The target is a DUF5655 domain-containing protein from Bacteroidota, possibly just one domain of it.

Target sequence: MDYIAENPRIAHFFAGKSDITKSLFNHFIAEYYKIGHLHLVPTKTMIALATTGDDGPRIAWVSQLGKNFVHVVFPFRQLYPDNLCFTKMGQVPGSNQYNHHFRMYNPEDVNAEVKKFMKLAYKELG

The binder is a 68-residue minibinder that presents two helices to a patch of target loops and strands.

Starting binder sequence: SNLSLTPQERAELEREARRLLAEAQVPRDKVFEAYDNPDRYSPQDLEDAKRAYREGRRRYLRAKAKLQ

Backbone model:
Amino acid sequence: MDYIAENPRIAHFFAGKSDITKSLFNHFIAEYYKIGHLHLVPTKTMIALATTGDDGPRIAWVSQLGKNFVHVVFPFRQLYPDNLCFTKMGQVPGSNQYNHHFRMYNPEDVNAEVKKFMKLAYKELG
Amino acid sequence: SNLSLTPQERAELEREARRLLAEAQVPRDKVFEAYDNPDRYSPQDLEDAKRAYREGRRRYLRAKAKLQ
Repeated sequence: MDYIAENPRIAHFFAGKSDITKSLFNHFIAEYYKIGHLHLVPTKTMIALATTGDDGPRIAWVSQLGKNFVHVVFPFRQLYPDNLCFTKMGQVPGSNQYNHHFRMYNPEDVNAEVKKFMKLAYKELG
Repeated sequence: SNLSLTPQERAELEREARRLLAEAQVPRDKVFEAYDNPDRYSPQDLEDAKRAYREGRRRYLRAKAKLQ
């Protein structure tokens, strides 16, 4: 499915982006929809993934659409240091939010480990 | 599996899994860096790092499976 075409309010984030980056985004969203429903909510600089409507809990952020990658942040409430899939992890100062950064270069990067964390975000943050 | 591990056996397996995780992170970080800096790495360097990452990931997952 083309989630960019089906969600016109996020289309501007993809202006000038490669077919590779658009395809990676659509693949990531398709894998997430196998877990549960999402609302793709535009913010000033990012696409929020929300579970119960535009004002619902944010379970992930598409924070950057690169030349050949999609960058996703999972705002977990604790650190999960035993992983291979996150390029970095860090606490938001003064909060219980621990941002876990996933950078997707290929469809197969959404592997069993990533899907586990996608499900965890859906269950724990949604 | 209904396998019984002593606390000492479990601790040893957990240490081994963490060691293998740390070892796999080295080639993983090279793959990430090569993707972010394609002008600094040959295609061969990237494929070598990918192969090392896959092998390290396999060893780590095998070690984790013993804790199931």

The site includes the target's loop at Asp82, Asn83 and Leu84, its strand residues Thr87 and Arg103, and another loop at Tyr105 and Asn106. All structures and outcomes here are computed predictions, not measurements. Every substitution is made in the binder, and each mutant is built on and compared with the running best, initially the starting design.

## Mutant 1

In the first helix, Arg28 packs against target Leu84 and hydrogen-bonds to its backbone, while Phe32 rests on target Thr87. What do R28F and F32M do?

Result: The mutant is predicted to bind worse, with no reliable pose. Phenylalanine cannot donate arginine's hydrogen bond, a plausible cost, though F32M may contribute.

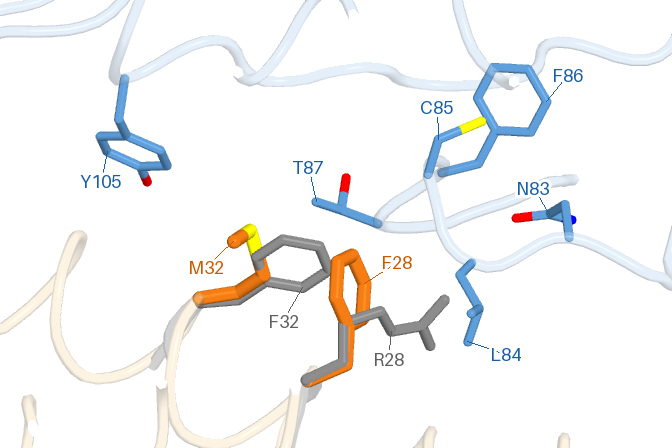
R28F and F32M near target Leu84 and Thr87, laid onto the earlier pose, with old side chains gray, new ones orange and target residues blue. Dashes in these pictures mark polar contacts in a single prediction; some don't hold up in repeat predictions, and the text doesn't count them.

## Mutant 2

Arg28 holds the target's Leu84 backbone, Tyr35 lies against target Tyr105 and hydrogen-bonds to Asn106, and second-helix Tyr60 grazes target Asp82 and Leu84. How do R28F, Y35F and Y60V fare?

Result: They come out behind in the prediction, and the binder's placement is uncertain. Removing hydrogen-bonding groups at both 28 and 35 may be responsible.

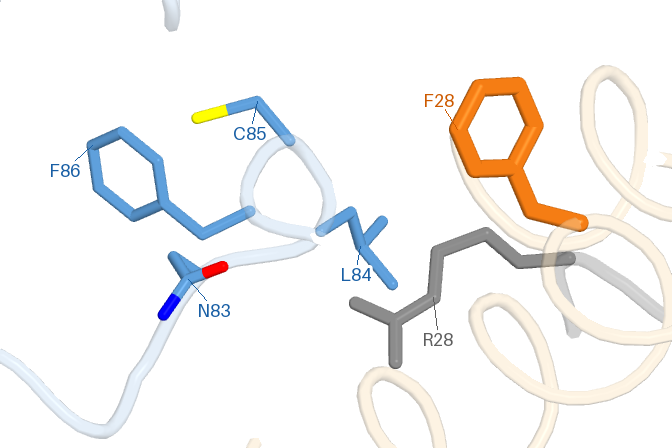
R28F beside target Asn83 to Phe86, laid onto the earlier pose.

## Mutant 3

Pro7 and Asp29 in the first helix and Gln44 in the second have no steady target partners. What follows from P7E, D29E and Q44E?

Result: Binding is less likely, by the model, and no clear pose emerges. Contacts do not explain this, though the added negative charge might matter.

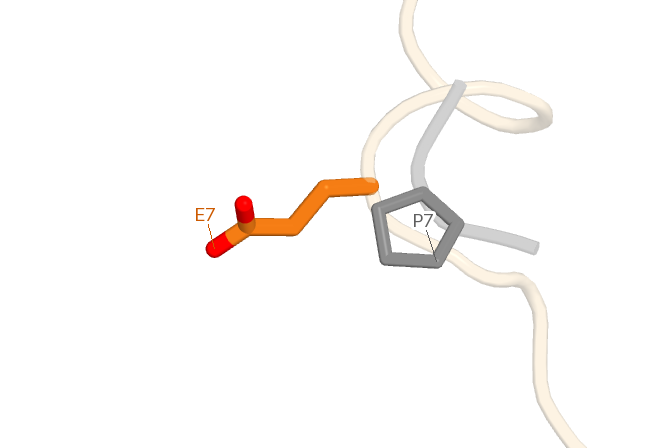
P7E, with no target residue close enough to draw.

## Mutant 4

First-helix Asp36 forms a salt bridge with target Arg103 and a hydrogen bond with Tyr105. In the second helix, Arg57 leans on target Leu84 and Tyr60 grazes it. What about D36L, R57H and Y60F?

Result: Predicted binding is worse, without a dependable pose. Leucine can make neither of aspartate's polar interactions, which is one possible cause.

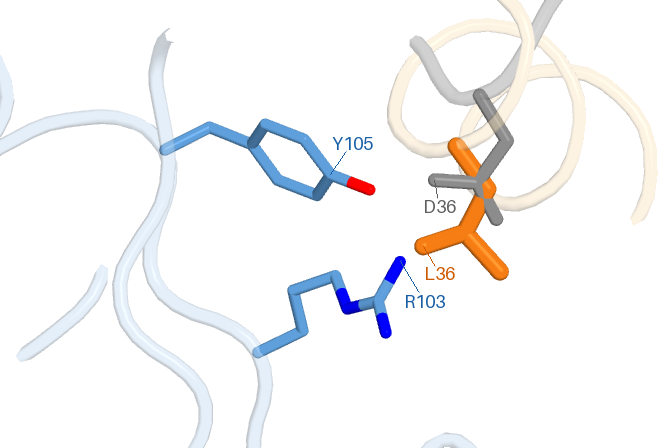
D36L near target Arg103 and Tyr105, laid onto the earlier pose.

## Mutant 5

Phe32 sits against target Thr87, while Asp39, in the loop between the helices, has no lasting contact. How do F32H and D39G compare?

Result: This mutant comes out far ahead in the prediction and becomes the running best. His32 packs against target Tyr105, and Gly39 stays clear. Arg28 now reaches target Thr87, Leu21 meets target Asn83 and Arg57 pairs with target Asp109, while Gln25 loses its bond to the target's Asn83 backbone. A smaller, polar ring may seat the helix better, although glycine's flexibility could also help.

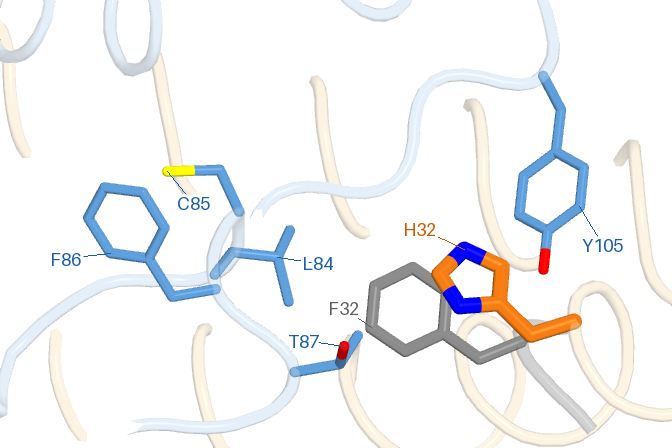
F32H with target Thr87 and Tyr105.

## Mutant 6

Asp36 hydrogen-bonds to target Tyr105, and Arg57 contacts target Leu84 and Asp109. What happens with D36M and R57K?

Result: The model finds binding far less likely and cannot settle on a pose. Lysine keeps the positive charge, so suspicion falls more on losing aspartate's hydrogen bond.

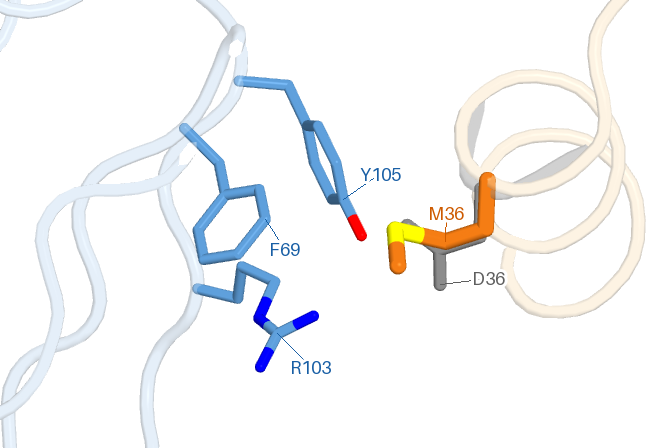
D36M near target Arg103 and Tyr105, laid onto the earlier pose.

## Mutant 7

In the first helix, Gln25 only brushes target Asn83 and Leu84, and Pro27 has no steady partner. What is the effect of Q25A and P27L?

Result: The mutant is predicted to bind better, and both substitutions carry forward. Ala25 grazes target Leu84, and Leu27 stays out of contact. Arg28 gains a hydrogen bond to the target's Phe86 backbone, Tyr35's backbone bonds to target Asn68, and Asp36 packs against target Tyr105. Leu21 leaves target Asp82 and Asn83, and Arg57's salt bridge goes. Replacing a mid-helix proline with helix-friendly leucine may improve the helix's shape.

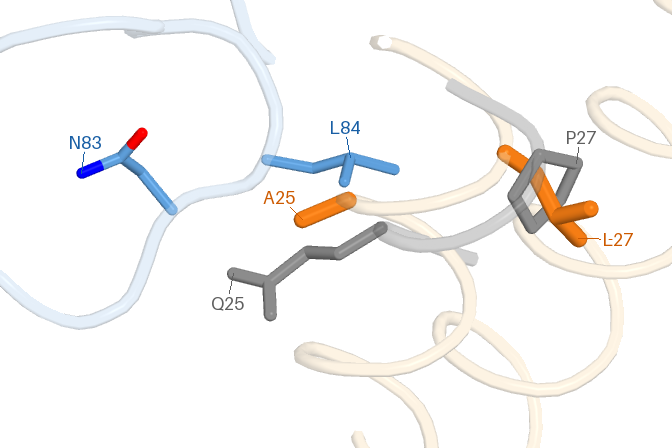
Q25A and P27L near target Asn83 and Leu84.

## Mutant 8

Arg28 bonds to the target backbone at Leu84 and Phe86 and touches Thr87, while Asp36 engages target Tyr105. Where do R28T and D36W lead?

Result: They fall far behind in the prediction, with no trustworthy pose. Threonine probably lacks arginine's reach, and tryptophan may crowd aspartate's site.

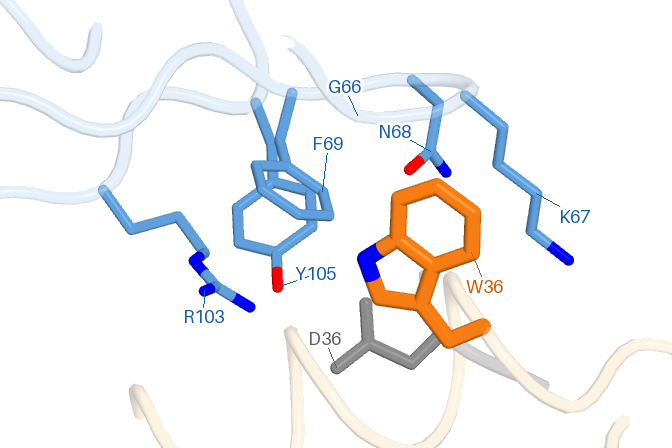
D36W near target Phe69, Arg103 and Tyr105, laid onto the earlier pose.

## Mutant 9

Ala25 skims target Leu84, and Tyr35 contacts target Asn68, Tyr105 and Asn106. How do A25E and Y35R perform?

Result: Binding is predicted to be worse. The binder adopts another pose, with Glu25 against target Leu84 and Arg35 just brushing target Pro81. Losing the tyrosine ring may have loosened the original arrangement.

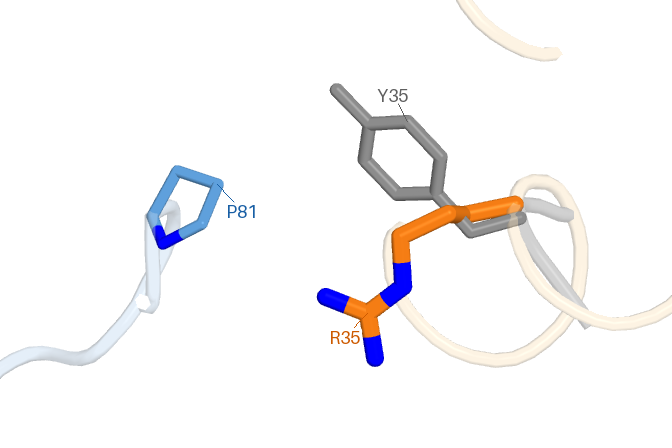
Y35R near target Pro81, with the old binder laid onto the new pose.

## Mutant 10

Tyr35 has those same partners, and second-helix Gly56 has no steady one. What comes of Y35K and G56A?

Result: The mutant is far less likely to bind, by the model. Lys35 keeps target Asn68 and Tyr105 but loses Asn106, Ala56 makes no lasting contact, and Asp36 pairs with target Arg103. A flexible, charged chain may cover Tyr105 less well than a ring.

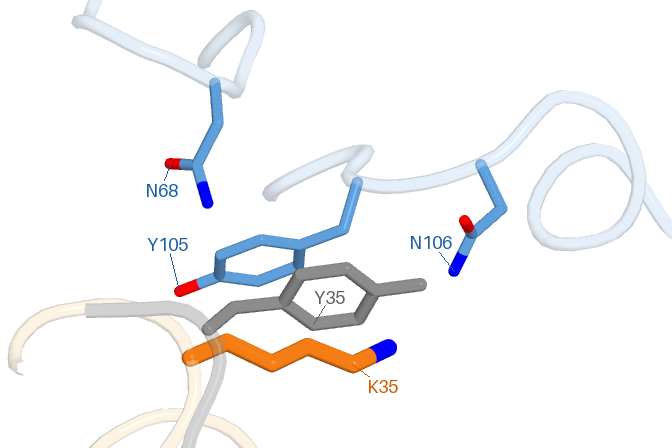
Y35K with target Asn68, Tyr105 and Asn106.

## Mutant 11

His32 and Tyr35 both rest on target Tyr105, and Tyr35 also bonds to target Asn68 and Asn106. What do H32L and Y35K change?

Result: Predicted binding is far worse. Leu32 packs against target Thr87 and Tyr105. Lys35 stays on Tyr105 and gains a salt bridge to target Asp109, but loses both asparagines. Lysine again seems a poor fit, though H32L may share the blame.

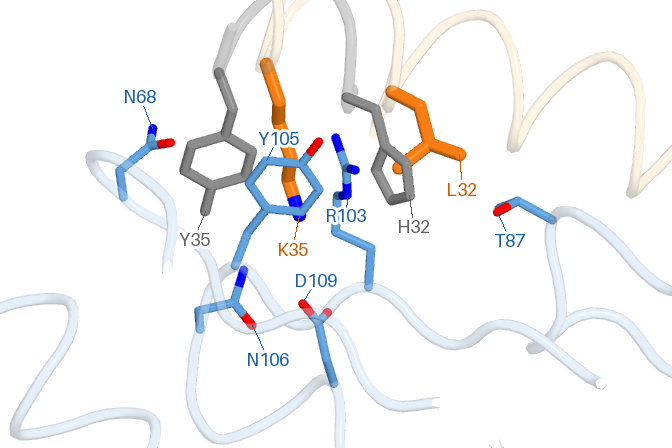
Y35K and H32L with target Thr87, Tyr105 and Asp109.

## Mutant 12

First-helix Leu21 lies against target Leu84, and Tyr35 spans target Asn68, Tyr105 and Asn106. How do L21F and Y35L compare?

Result: The prediction is about level, so the running best stands. Phe21 covers target Asp82 through Leu84, Tyr60 bonds to the target's Asp82 backbone, and binder Lys64 no longer lies near the like-charged target Lys116. Leu35 keeps target Asn68 and Tyr105 but not Asn106. Uncharged packing may suffice at 35, unless the other gains mask a loss.

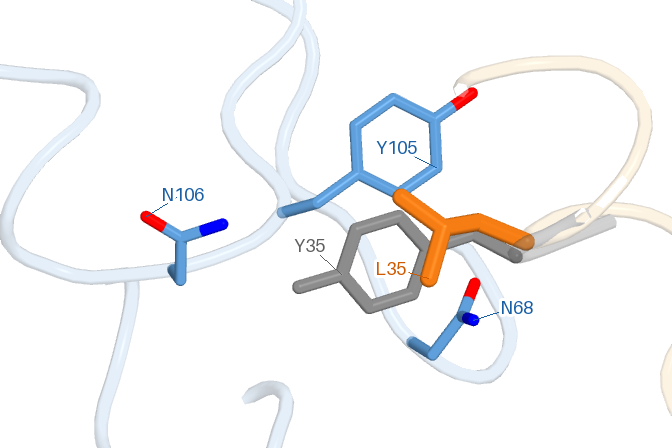
Y35L with target Asn68, Tyr105 and Asn106.

## Mutant 13

Leu21 and its helix neighbor Ala24 both touch target Leu84. What happens with L21R and A24V?

Result: Predicted binding is essentially unchanged, and neither is kept. Both still touch Leu84, Arg21 forms a salt bridge with target Asp82, and Lys64 again avoids target Lys116. Arg28 loses its bond to the target's Phe86 backbone, perhaps offsetting those gains.

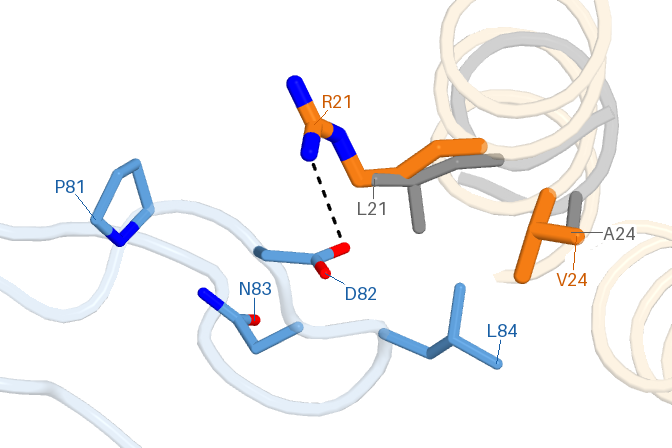
L21R and A24V with target Asp82 and Leu84.

## Mutant 14

Leu3, in the binder's opening loop, has no steady partner, while Leu21 and Ala24 contact target Leu84. What follows from L3P, L21T and A24G?

Result: The mutant comes out ahead in the prediction and takes over as the running best. Pro3 stays clear, Gly24 grazes target Leu84, and Thr21 and Arg18 pack against target Asp82. Tyr60 hydrogen-bonds to the target's Leu84 backbone and Glu113, and Lys64 is away from target Lys116. Smaller side chains may let the target loop settle closer to the second helix.

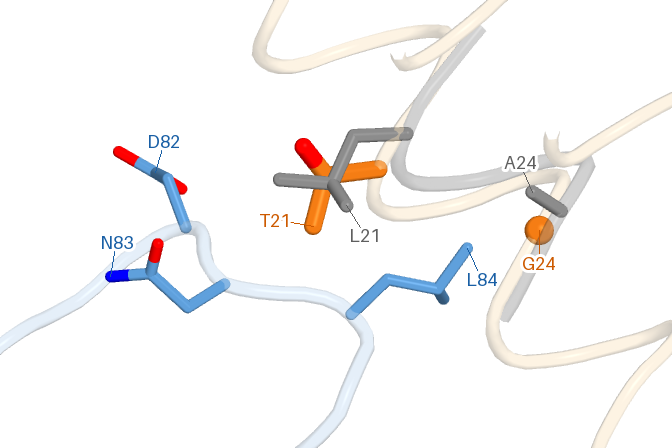
L21T and A24G with target Asp82, Asn83 and Leu84.

## Mutant 15

Tyr35 still lies on target Tyr105. Tyr60 packs against target Asn83, Leu84 and Glu113, bonding to Glu113 and the Asp82 and Leu84 backbone. How do Y35R and Y60F fare?

Result: The mutant is predicted to bind far worse, and its pose is unresolved. Phenylalanine lacks the hydroxyl that likely supports those bonds, but a positive charge at 35 is also suspect.

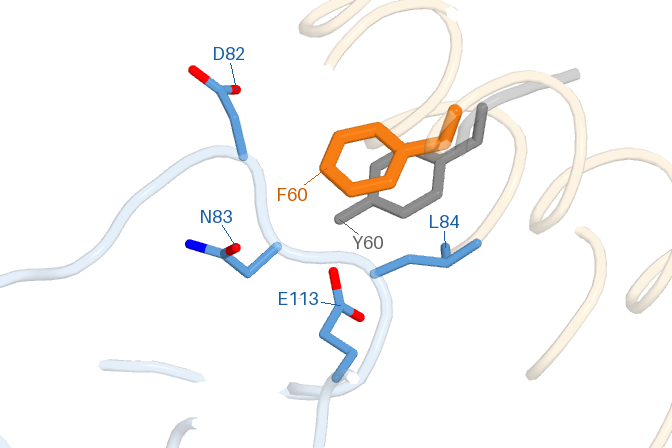
Y60F near target Asp82, Leu84 and Glu113, laid onto the earlier pose.

## Mutant 16

Gly24 skims target Leu84, Tyr60 links the target's loop and Glu113, and second-helix Lys64 hydrogen-bonds to target Asn83 and the Asp82 backbone. What about G24N, Y60A and K64E?

Result: By the model, binding is far less likely, with no convincing placement. Alanine removes the ring and its hydroxyl, while glutamate brings negative charge near target Asp82. Either could be costly, as could added bulk at 24.

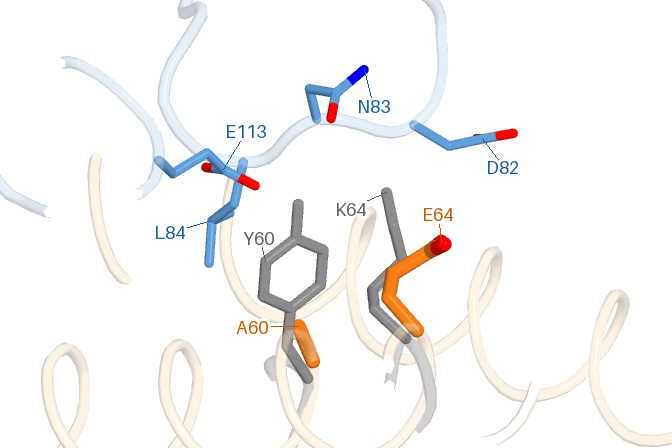
Y60A and K64E near target Asp82, Asn83 and Glu113, laid onto the earlier pose.

## Mutant 17

His32 rests on target Tyr105, and second-helix Tyr53 on target Leu84. What do H32A and Y53L do?

Result: They come out far behind in the prediction, and no reliable pose is found. Losing both rings probably weakens packing on both target loops.

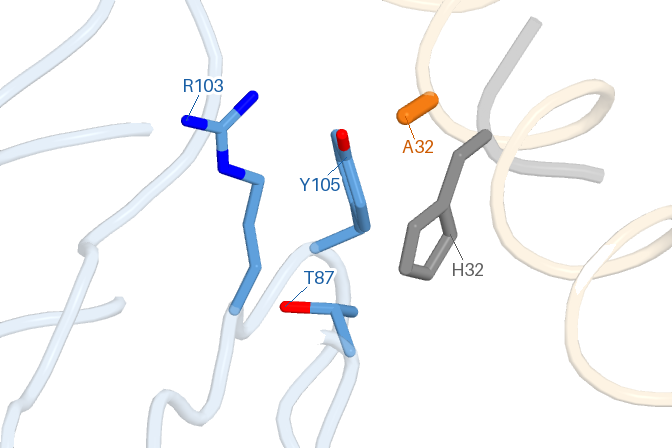
H32A near target Thr87, Arg103 and Tyr105.

## What the predictions favor

The overall best is mutant 14, which carries L3P, L21T, A24G, Q25A, P27L, F32H and D39G. It is predicted to bind far better than the starting design, with a confidently modelled interface.

Final binder sequence: SNPSLTPQERAELEREARRLTAEGAVLRDKVHEAYDNPGRYSPQDLEDAKRAYREGRRRYLRAKAKLQ

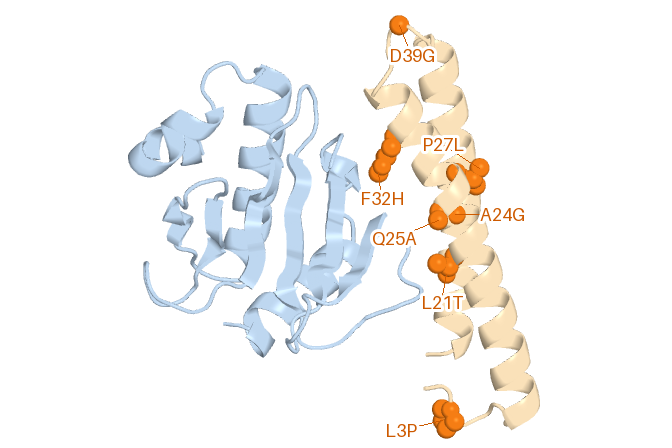
The final complex, with the target pale blue, the binder pale orange and side chains that differ from the start as orange spheres.

Along the target's Asp82 to Phe86 loop, the predictions favor hydrogen-bond donors that reach the backbone: binder Arg28, Lys64 and Tyr60, which also engages target Glu113. The binder's Tyr53 and Arg57 cover target Leu84. Positions 21 and 24 tolerate varied side chains, with small ones in the best design, and the first helix seems to benefit from having no proline at 27.

Around target Tyr105, the predictions favor histidine at binder position 32, aspartate at 36 and an uncharged packing residue at 35, either tyrosine or possibly leucine. Because substitutions always came in groups, each preference is an inference. The pattern argues against lysine or arginine at 35, hydrophobic replacements at 36, and giving up the hydrogen-bonding side chains of Arg28, Tyr60 or Lys64.